User: The target is the gamma-butyrobetaine hydroxylase-like N-terminal domain-containing protein from Hyphomicrobiales.

Target sequence, whose residues take no prefix: MTPLQLKLKPERRTLAITWEGGDISLLPASELRRRSRAAQAVRASLDGRETDFDDVMVTGIEPIGSYAVRLVFSDGHDRGIYPWQYLREIADSLA

Starting antibody Fv, with heavy (H:) and light (L:) chains each numbered sequentially: VH: QVQLQQSGPRLVRPSQTLSLTCAISGDSISSSSSVWSWIRQSPSRGLEWLGRTSYKSNWSDDYAVSVKSRITVNPDTSRNQFTLQLNSVTPEDTALYYCARGGDRSSTGDFYFAYWGQGTLVTVSS VL: QSALTQPASVSGSPGQSITISCTGTSSVVEYLELLSWYQQHPDKAPKVLLYEVSKRPSGVSSRFSGSKSGNTASLTISGLQAEDQADYHCSSLADDYTLVFGGGTKLTVL

Co-folded model of the target and the binder:
């Protein structure tokens, strides 16, 4: 399930993933930021606070071995690790 | 050759702060590819990761949820060492404490423990 | 409850192969590619055997191998020797960016 290419669009608000077989997923930075599991664990507040990530950009993509990437966001969040399988789950949930 | 040498008291009273030191030789604590962790071991809970400090342009810390409100891991670059402070200890903090360094020159070195100190048994008792 | 479950004990005879399992819950399953294994003899610190499931650091015998299938990682020790009698621990990243250990497995060589 290793993608062939990860490409950040010029505005840095969309991550394009080219999968084996040629299909392409377009993942908004706001959705990636909202679904960072480390951020979700920190924000596990009792009454769920509204969080607006609409202006968030991806400012870094760092490989983690051959199975995942760490994404760095413009709001300073850098604890997000995204296995290829999780990126696929996010992409499928947005379809 | 990276070596980690631990020091600190072996007996701490309840409600006091546990403080341990890990001195590093064969490496620099400010190496940009390294993370520095504290781990403890008890018969009831086995091995338990407590937290870490790491240097990647700036110092940053990560802590286990169970101790996050009481723990601090501090680097000391002038002495090439790092310390554990665990506040407000109880007898449940009695354990064998280890310091550890992550792996070398790898994007995954943050996520395993390549080098370990010798261990310090700390008893929390009145 | 640990997010990584190991059998409490396993045993084998010299020369045999044995396998120790480490099974992850949902909080670790997507990060098991980062799983590591440690050997710990009595009164000694743990020593890393494997990282990233199956990678061996320099100086670790090729008798130690690792694999992963689904939510379970496995450590296999081939050509079992008396000195392999020890505790074995697995560790992985969890989805809250913390690290977790399994409960440990005591290997007895008979």
């Amino acid at each position: 399930m290793t993608p062939l290419q990860l490409k950040l669009k010029p505005e840095r608000r969309t991550l394009a993933i080219t999968w084996e077989g040629g299909d392409i997923s377009l993942l908004p930075a706001s959705e990636l930021r909202r679904r960072s599991r480390a951020a979700q664990a920190v924000r596990a507040s009792l009454d769920g606070r509204e969080t607006d990530f609409d202006d968030v950009m991806v400012t870094g993509i760092e490989p983690i071995g051959s199975y995942a990437v760490r994404l760095v966001f413009s709001d300073g969040h850098d604890r997000g690790i995204y296995p290829w399988q999780y990126l696929r789950e996010i992409a499928d949930s947005l379809a | 050759q990276v070596q980690l040498q631990q020091s600190g008291p072996r007996l701490v009273r309840p409600s006091q702060t546990l403080s341990l030191t890990c001195a590093i030789s064969g490496d620099s604590i400010s190496s940009s590819s390294s993370v520095w962790s504290w781990i403890r071991q008890s018969p009831s809970r086995g091995l338990e990761w407590l937290g870490r400090t790491s240097y990647k342009s700036n110092w940053s810390d990560d802590y286990a949820v169970s101790v996050k409100s009481r723990i601090t891991v501090n680097p000391d670059t002038s002495r090439n060492q790092f310390t554990l402070q665990l506040n407000s200890v109880t007898p449940e903090d009695t354990a064998l404490y280890y310091c550890a360094r992550g792996g070398d020159r790898s994007s995954t070195g943050d996520f395993y423990f390549a080098y370990w100190g010798q261990g310090t048994l700390v008893t929390v008792s009145s | 409850q640990s997010a990584l479950t190991q059998p409490a004990s396993v045993s084998g005879s010299p020369g045999q192969s044995i396998t120790i399992s480490c099974t992850g819950t949902s909080s670790v399953v997507e990060y098991l590619e980062l799983l590591s294994w440690y050997q710990q003899h009595p009164d000694k610190a743990p020593k890393v055997l494997l990282y990233e499931v199956s990678k061996r650091p320099s100086g670790v015998s090729s008798r130690f191998s690792g694999s992963k299938s689904g939510n379970t990682a496995s450590l296999t020790i081939s050509g079992l020797q008396a000195e392999d009698q020890a505790d074995y621990h697995c560790s992985s990243l969890a989805d809250d960016y913390t690290l977790v250990f399994g409960g440990g497995t005591k290997l007895t060589v008979l």

Model: All structures and binding outcomes here are computational predictions, and none comes from an assay.

User: The first candidate is N to R at position H:58, in CDR-H2, where the asparagine has no stable contact with the target. How does it rate?

Model: Beneficial, according to the prediction. The arginine makes no stable contact in this model either, so the contacts do not explain the gain. H:R58 is carried forward into the parent sequence, the best design so far, against which each new candidate is compared.

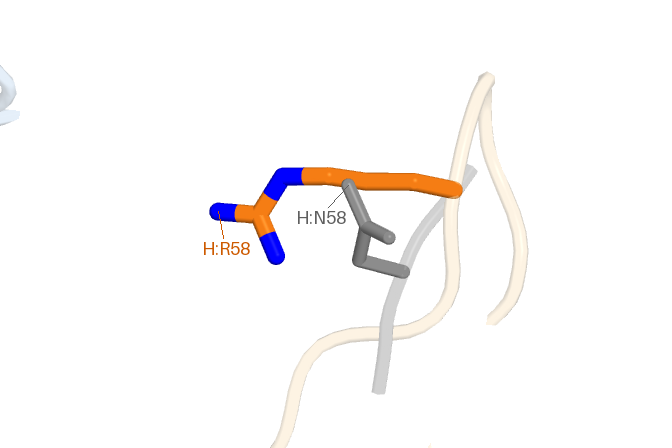
N to R at position H:58, with the old side chain gray and the new one orange; target residues, blue in close-ups, are too distant to appear here. Here and below, any dashes link polar atoms that lie close in one sampled model; the text follows the consensus of the predictions, so the two can differ.

User: L:L93, in CDR-L3, only grazes the target's I81. Does L to D at position L:93 compromise recognition?

Model: Yes, predicted recognition is severely compromised, and the parent sequence stays. The antibody can no longer be placed reliably on the target. A likely reason is that a charged carboxylate is poorly tolerated beside the hydrophobic I81, although the leucine may also help support its own loop.

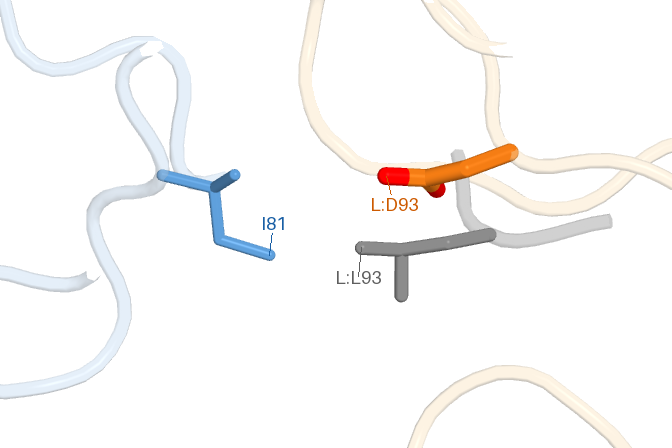
L to D at position L:93, with the target's I81.

User: H:F111, in CDR-H3, rests against I64 and I81. What happens to binding with F to M at position H:111?

Model: Predicted binding decreases, so the substitution is dropped. Methionine still reaches I81 but loses I64, and a backbone hydrogen bond between L:D95 and A38 disappears. A flexible chain probably spans the two isoleucines less well than a broad aromatic ring.

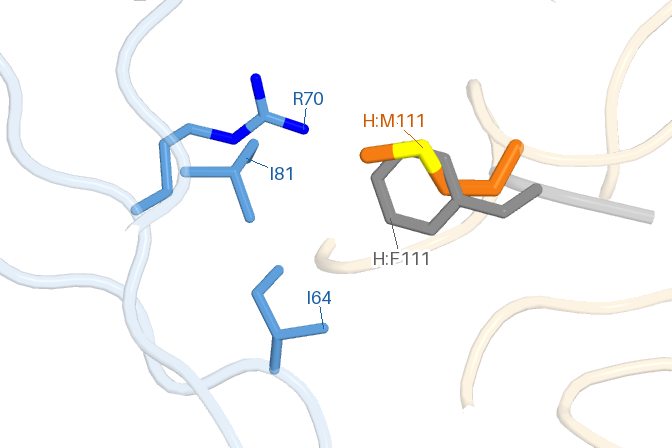
F to M at position H:111, with the target's I64, R70 and I81.

User: Say that same ring on I64 and I81 is replaced through F to V at position H:111. Gain, loss, or no real change?

Model: A large predicted loss, and phenylalanine stays. Valine holds no lasting contact. Some packing appears elsewhere, but L:L34 leaves I64, and the hydrogen bonds from H:S107 to G65 and L:D95 to A38 are lost. Taken with methionine, this suggests that the position needs reach as well as hydrophobicity.

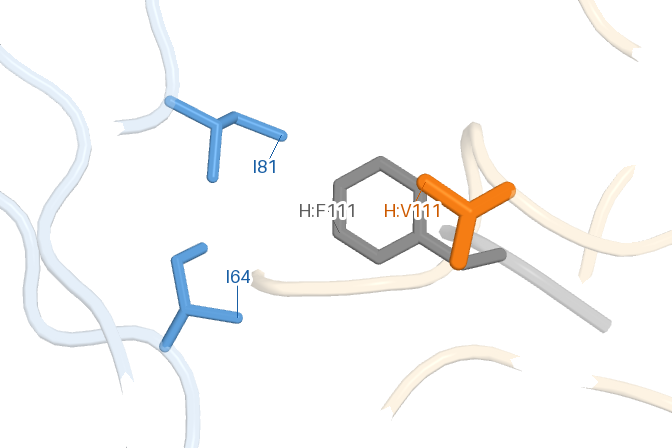
F to V at position H:111, with the target's I64 and I81.

User: L:Y97, in CDR-L3, lies against R70, R79 and I81. How does Y to R at position L:97 rate?

Model: Very harmful, by the prediction, so it is not kept. No dependable bound arrangement emerges. The substitution puts a positive charge beside two target arginines and removes the ring that lay against them, and either effect could be responsible.

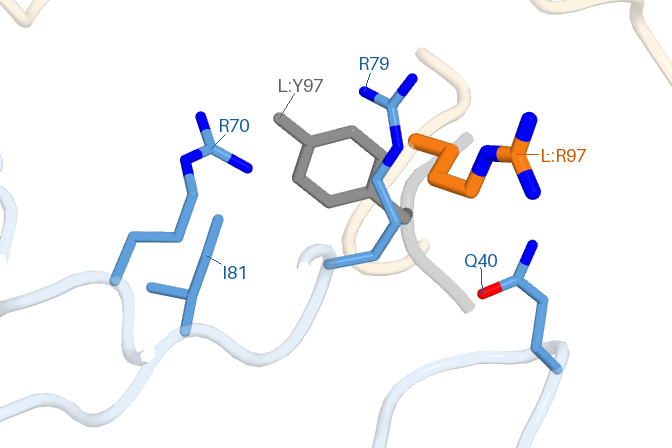
Y to R at position L:97, with the target's Q40, R70, R79 and I81.

User: This candidate combines D to K at position H:61, in CDR-H2, with D to E at position H:110, in CDR-H3. In the parent sequence, H:D61 just brushes R79 and H:D110 has no persistent contact. Does the pair compromise recognition?

Model: No, predicted recognition improves, and both substitutions join the parent sequence. H:E110 forms a salt bridge with R70, while H:K61 still only brushes R79. Elsewhere, L:E52 gains a hydrogen bond to Y67, and H:R52 comes near the like-charged R79. Glutamate's extra methylene plausibly helps it reach R70, but neither substitution can be credited alone.

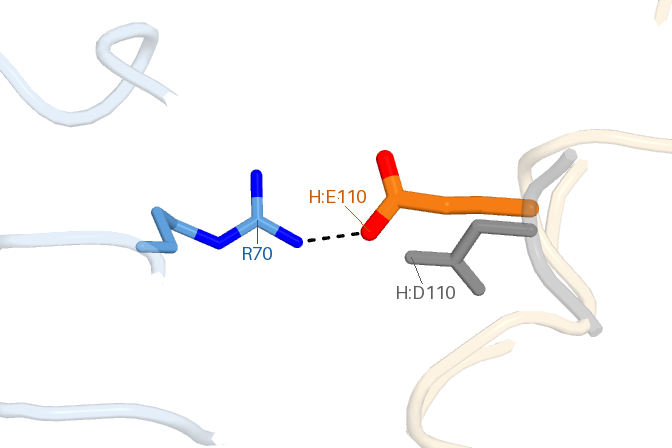
D to E at position H:110, with the target's R70.

User: H:E110 now pairs with R70, and L:D96, in CDR-L3, lightly touches A38 and A41. What happens with E to S at position H:110 plus D to T at position L:96?

Model: Computed binding decreases, and neither is kept. Serine has no stable contact, threonine only skims A41, and L:Y97 loses its hydrogen bond to R70. Losing these interactions with R70 may outweigh the relief of H:R52 no longer sitting near R79, though the threonine could also contribute.

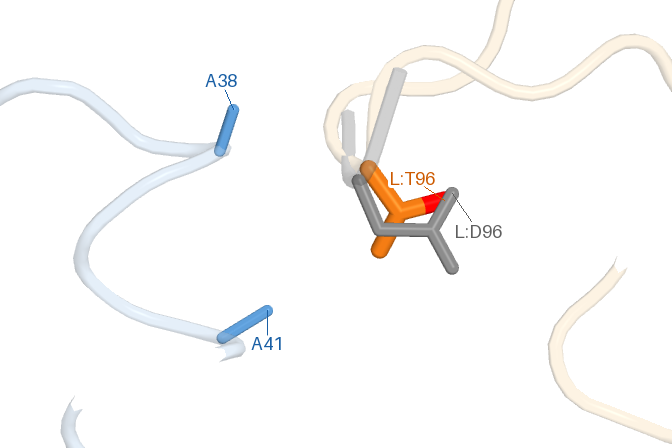
D to T at position L:96, with the target's A38 and A41.

User: L:L99, in CDR-L3, makes no sustained contact with the target. Say we introduce L to W at position L:99. Gain, loss, or no real change?

Model: A large loss in the prediction, leaving the parent sequence as it is. The complex has no reliable model, so contacts offer no explanation. This end of CDR-L3 usually lies near the heavy chain, where a bulky indole might disturb the arrangement of the binding loops.

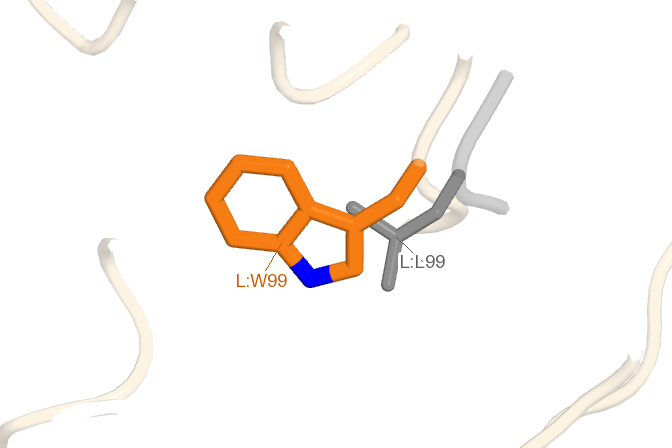
L to W at position L:99, with no target residue near enough to show.

User: L:Y31, in CDR-L1, sits against I81 and P83. How does Y to W at position L:31 rate?

Model: Neutral, most likely: predicted binding is about the same, and tyrosine stays. Tryptophan keeps both contacts and adds packing against R37, while L:L34 loses touch with I64. The site seems to accept a larger aromatic ring without any net benefit.

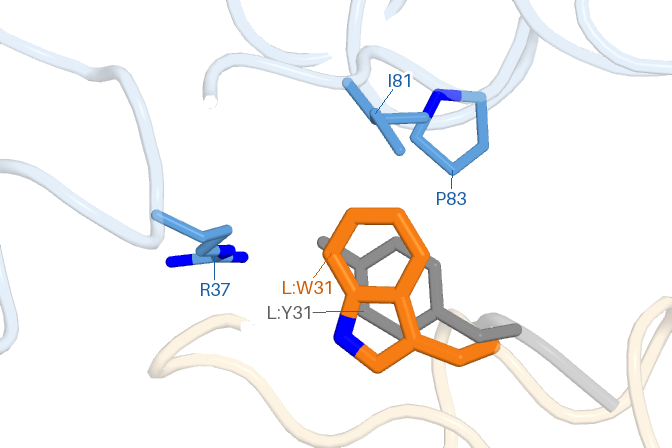
Y to W at position L:31, with the target's R37, I81 and P83.

User: In the current parent sequence, L:Y97 hydrogen-bonds to R70 and lies against R79 and I81. Does Y to R at position L:97 compromise recognition in this background?

Model: Yes, predicted recognition again suffers badly, and the candidate is set aside. There is still no trustworthy bound structure. H:K61 and H:E110 apparently cannot offset the lost ring or the added positive charge.

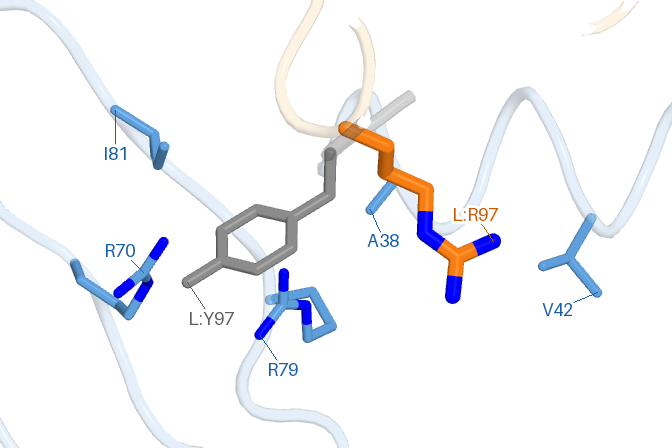
Y to R at position L:97, with the target's A38, V42, R70, R79 and I81.

User: What happens if T to S at position H:108 accompanies Y to R at position L:97? The threonine, in CDR-H3, leans on I64, and the tyrosine contacts R70, R79 and I81.

Model: Predicted binding decreases sharply, so both are dropped. The model again fails to settle on a placement. Because L:R97 does this on its own, the candidate says little about serine at H:108.

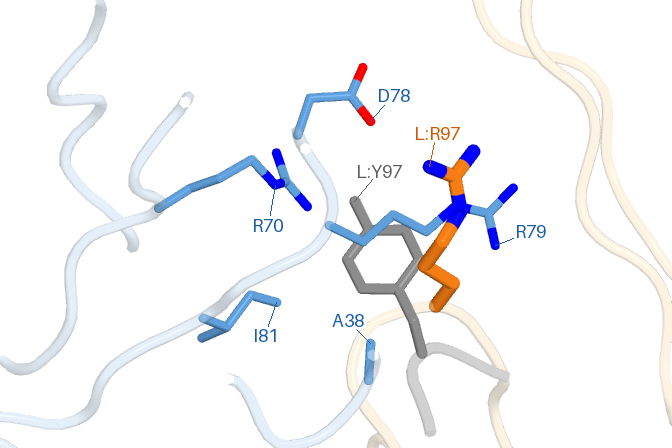
Y to R at position L:97, with the target's A38, R70, D78, R79 and I81.

User: H:S107, in CDR-H3, touches I64 and hydrogen-bonds to the backbone of G65. Say we make S to P at position H:107. Gain, loss, or no real change?

Model: A predicted loss, and serine stays. Proline makes only glancing contact with P63 and I64. It has neither a hydroxyl nor a backbone NH to donate a hydrogen bond, and it restricts the loop, which probably makes it a poor partner for this stretch of target backbone.

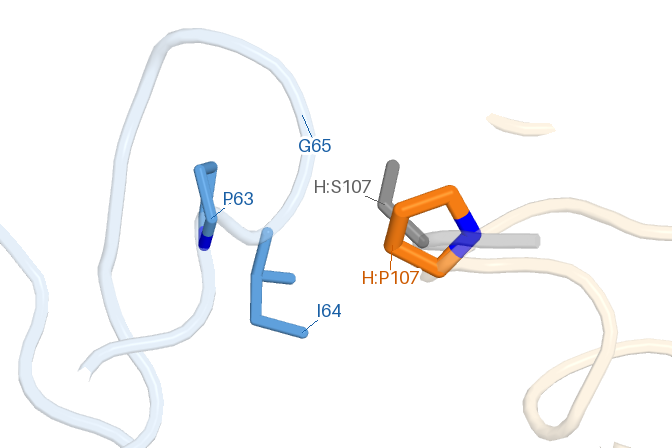
S to P at position H:107, with the target's P63, I64 and G65.

User: H:R58 forms a salt bridge with D78 in the current parent sequence. How does the reversal, R to N at position H:58, rate?

Model: Neutral, as computed, so the parent sequence keeps arginine. Asparagine gives up the salt bridge and finds no other stable contact. That bridge therefore seems to add little here, and the contacts do not show why arginine helps in the starting background.

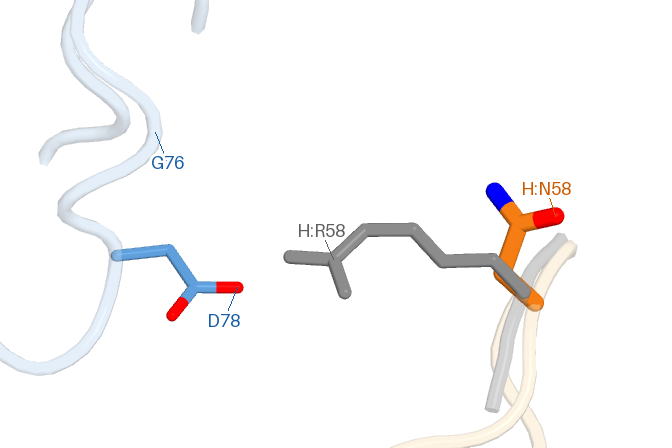
R to N at position H:58, with the target's G76 and D78.

User: L:E33, in CDR-L1, rests on Y67 and hydrogen-bonds to it through its own backbone. Does E to K at position L:33 compromise recognition?

Model: No, predicted recognition is essentially unaffected, and the parent sequence stands. Lysine keeps both interactions with Y67. Elsewhere, L:Y97 gains packing against R70, and L:D95 loses its backbone hydrogen bond with A38. Neither interaction with Y67 requires a particular charge, which may be why the reversal is tolerated.

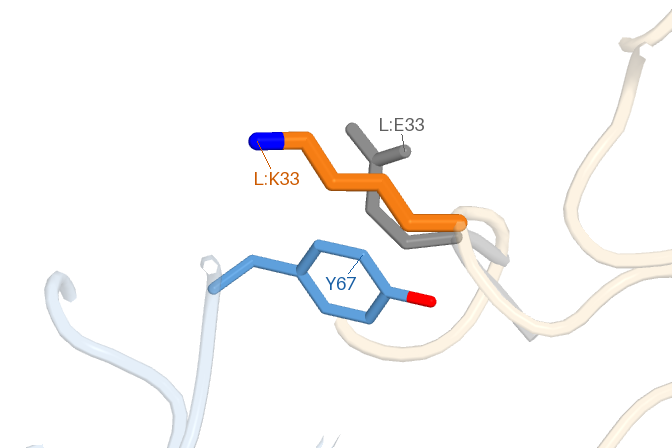
E to K at position L:33, with the target's Y67.

User: Starting from the same glutamate on Y67, what happens to binding with E to D at position L:33?

Model: Predicted binding increases, and L:D33 enters the parent sequence. Aspartate still lies against Y67, though without the backbone hydrogen bond. Nearby, L:E30 gains packing against P83 and Q85 and a hydrogen bond to Q85. Since lysine changes little, the benefit probably comes from a shorter side chain letting CDR-L1 settle differently, more than from charge.

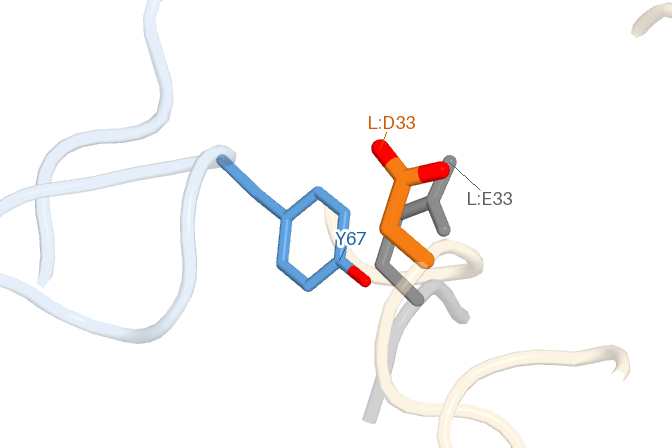
E to D at position L:33, with the target's Y67.

User: L:Y31 now hydrogen-bonds to R37 and the backbone of I81, while its ring covers I81 and P83. Say we introduce Y to V at position L:31. Gain, loss, or no real change?

Model: A large predicted loss, so tyrosine is retained. Valine scarcely reaches I81 and P83 and makes neither hydrogen bond. The salt bridge from H:E110 to R70 also goes, as do the hydrogen bonds from H:S107 to P63 and L:E30 to Q85. Given that tryptophan is tolerated in the previous parent sequence, a large ring here appears to steady the wider interface.

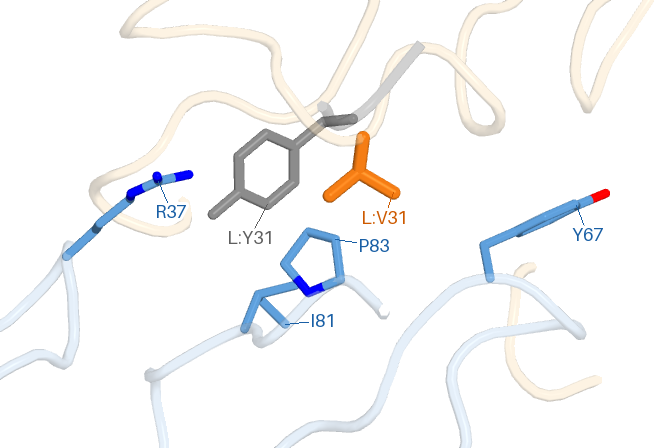
Y to V at position L:31, with the target's R37, Y67, I81 and P83.

User: Which design ranks best overall?

Model: It is the one carrying N to R at position H:58, D to K at position H:61, D to E at position H:110 and E to D at position L:33. Its predicted binding is far better than that of the starting antibody, and its interface is modelled with confidence.

Its sequence: VH: QVQLQQSGPRLVRPSQTLSLTCAISGDSISSSSSVWSWIRQSPSRGLEWLGRTSYKSRWSKDYAVSVKSRITVNPDTSRNQFTLQLNSVTPEDTALYYCARGGDRSSTGEFYFAYWGQGTLVTVSS VL: QSALTQPASVSGSPGQSITISCTGTSSVVEYLDLLSWYQQHPDKAPKVLLYEVSKRPSGVSSRFSGSKSGNTASLTISGLQAEDQADYHCSSLADDYTLVFGGGTKLTVL

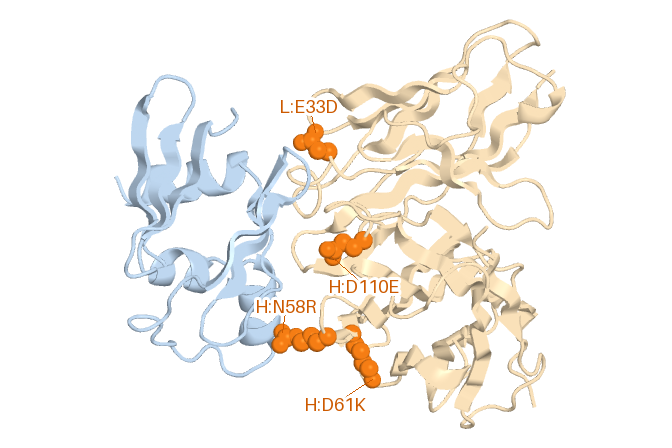
The whole final complex, with the target pale blue, the binder pale orange and the side chains that differ from the start as orange spheres.

User: What does this target want from a binder?

Model: The predictions favor large aromatic side chains over its hydrophobic I64, I81 and P83. In the best design, H:F111 covers I64, L:Y31 covers I81 and P83, and L:Y97 lies against I81, R70 and R79. Leucine is preferred to aspartate at L:93, beside I81, and serine at H:107 supplies hydrogen bonds to the backbone of P63 and G65.

Around that core, the favored models meet the target's arginines with acidic residues: H:E110 with R70, H:D62 with R79 and L:E30 with R37, though no candidate isolates any of these pairs. The short aspartate is favored at L:33, next to Y67, while the bridge from H:R58 to D78 appears dispensable.

The predictions argue against trading the rings at H:111 or L:31 for smaller aliphatic side chains, placing arginine at L:97 among the target's own arginines, putting proline at H:107, or introducing tryptophan at L:99, even though the leucine there makes no stable contact with the target.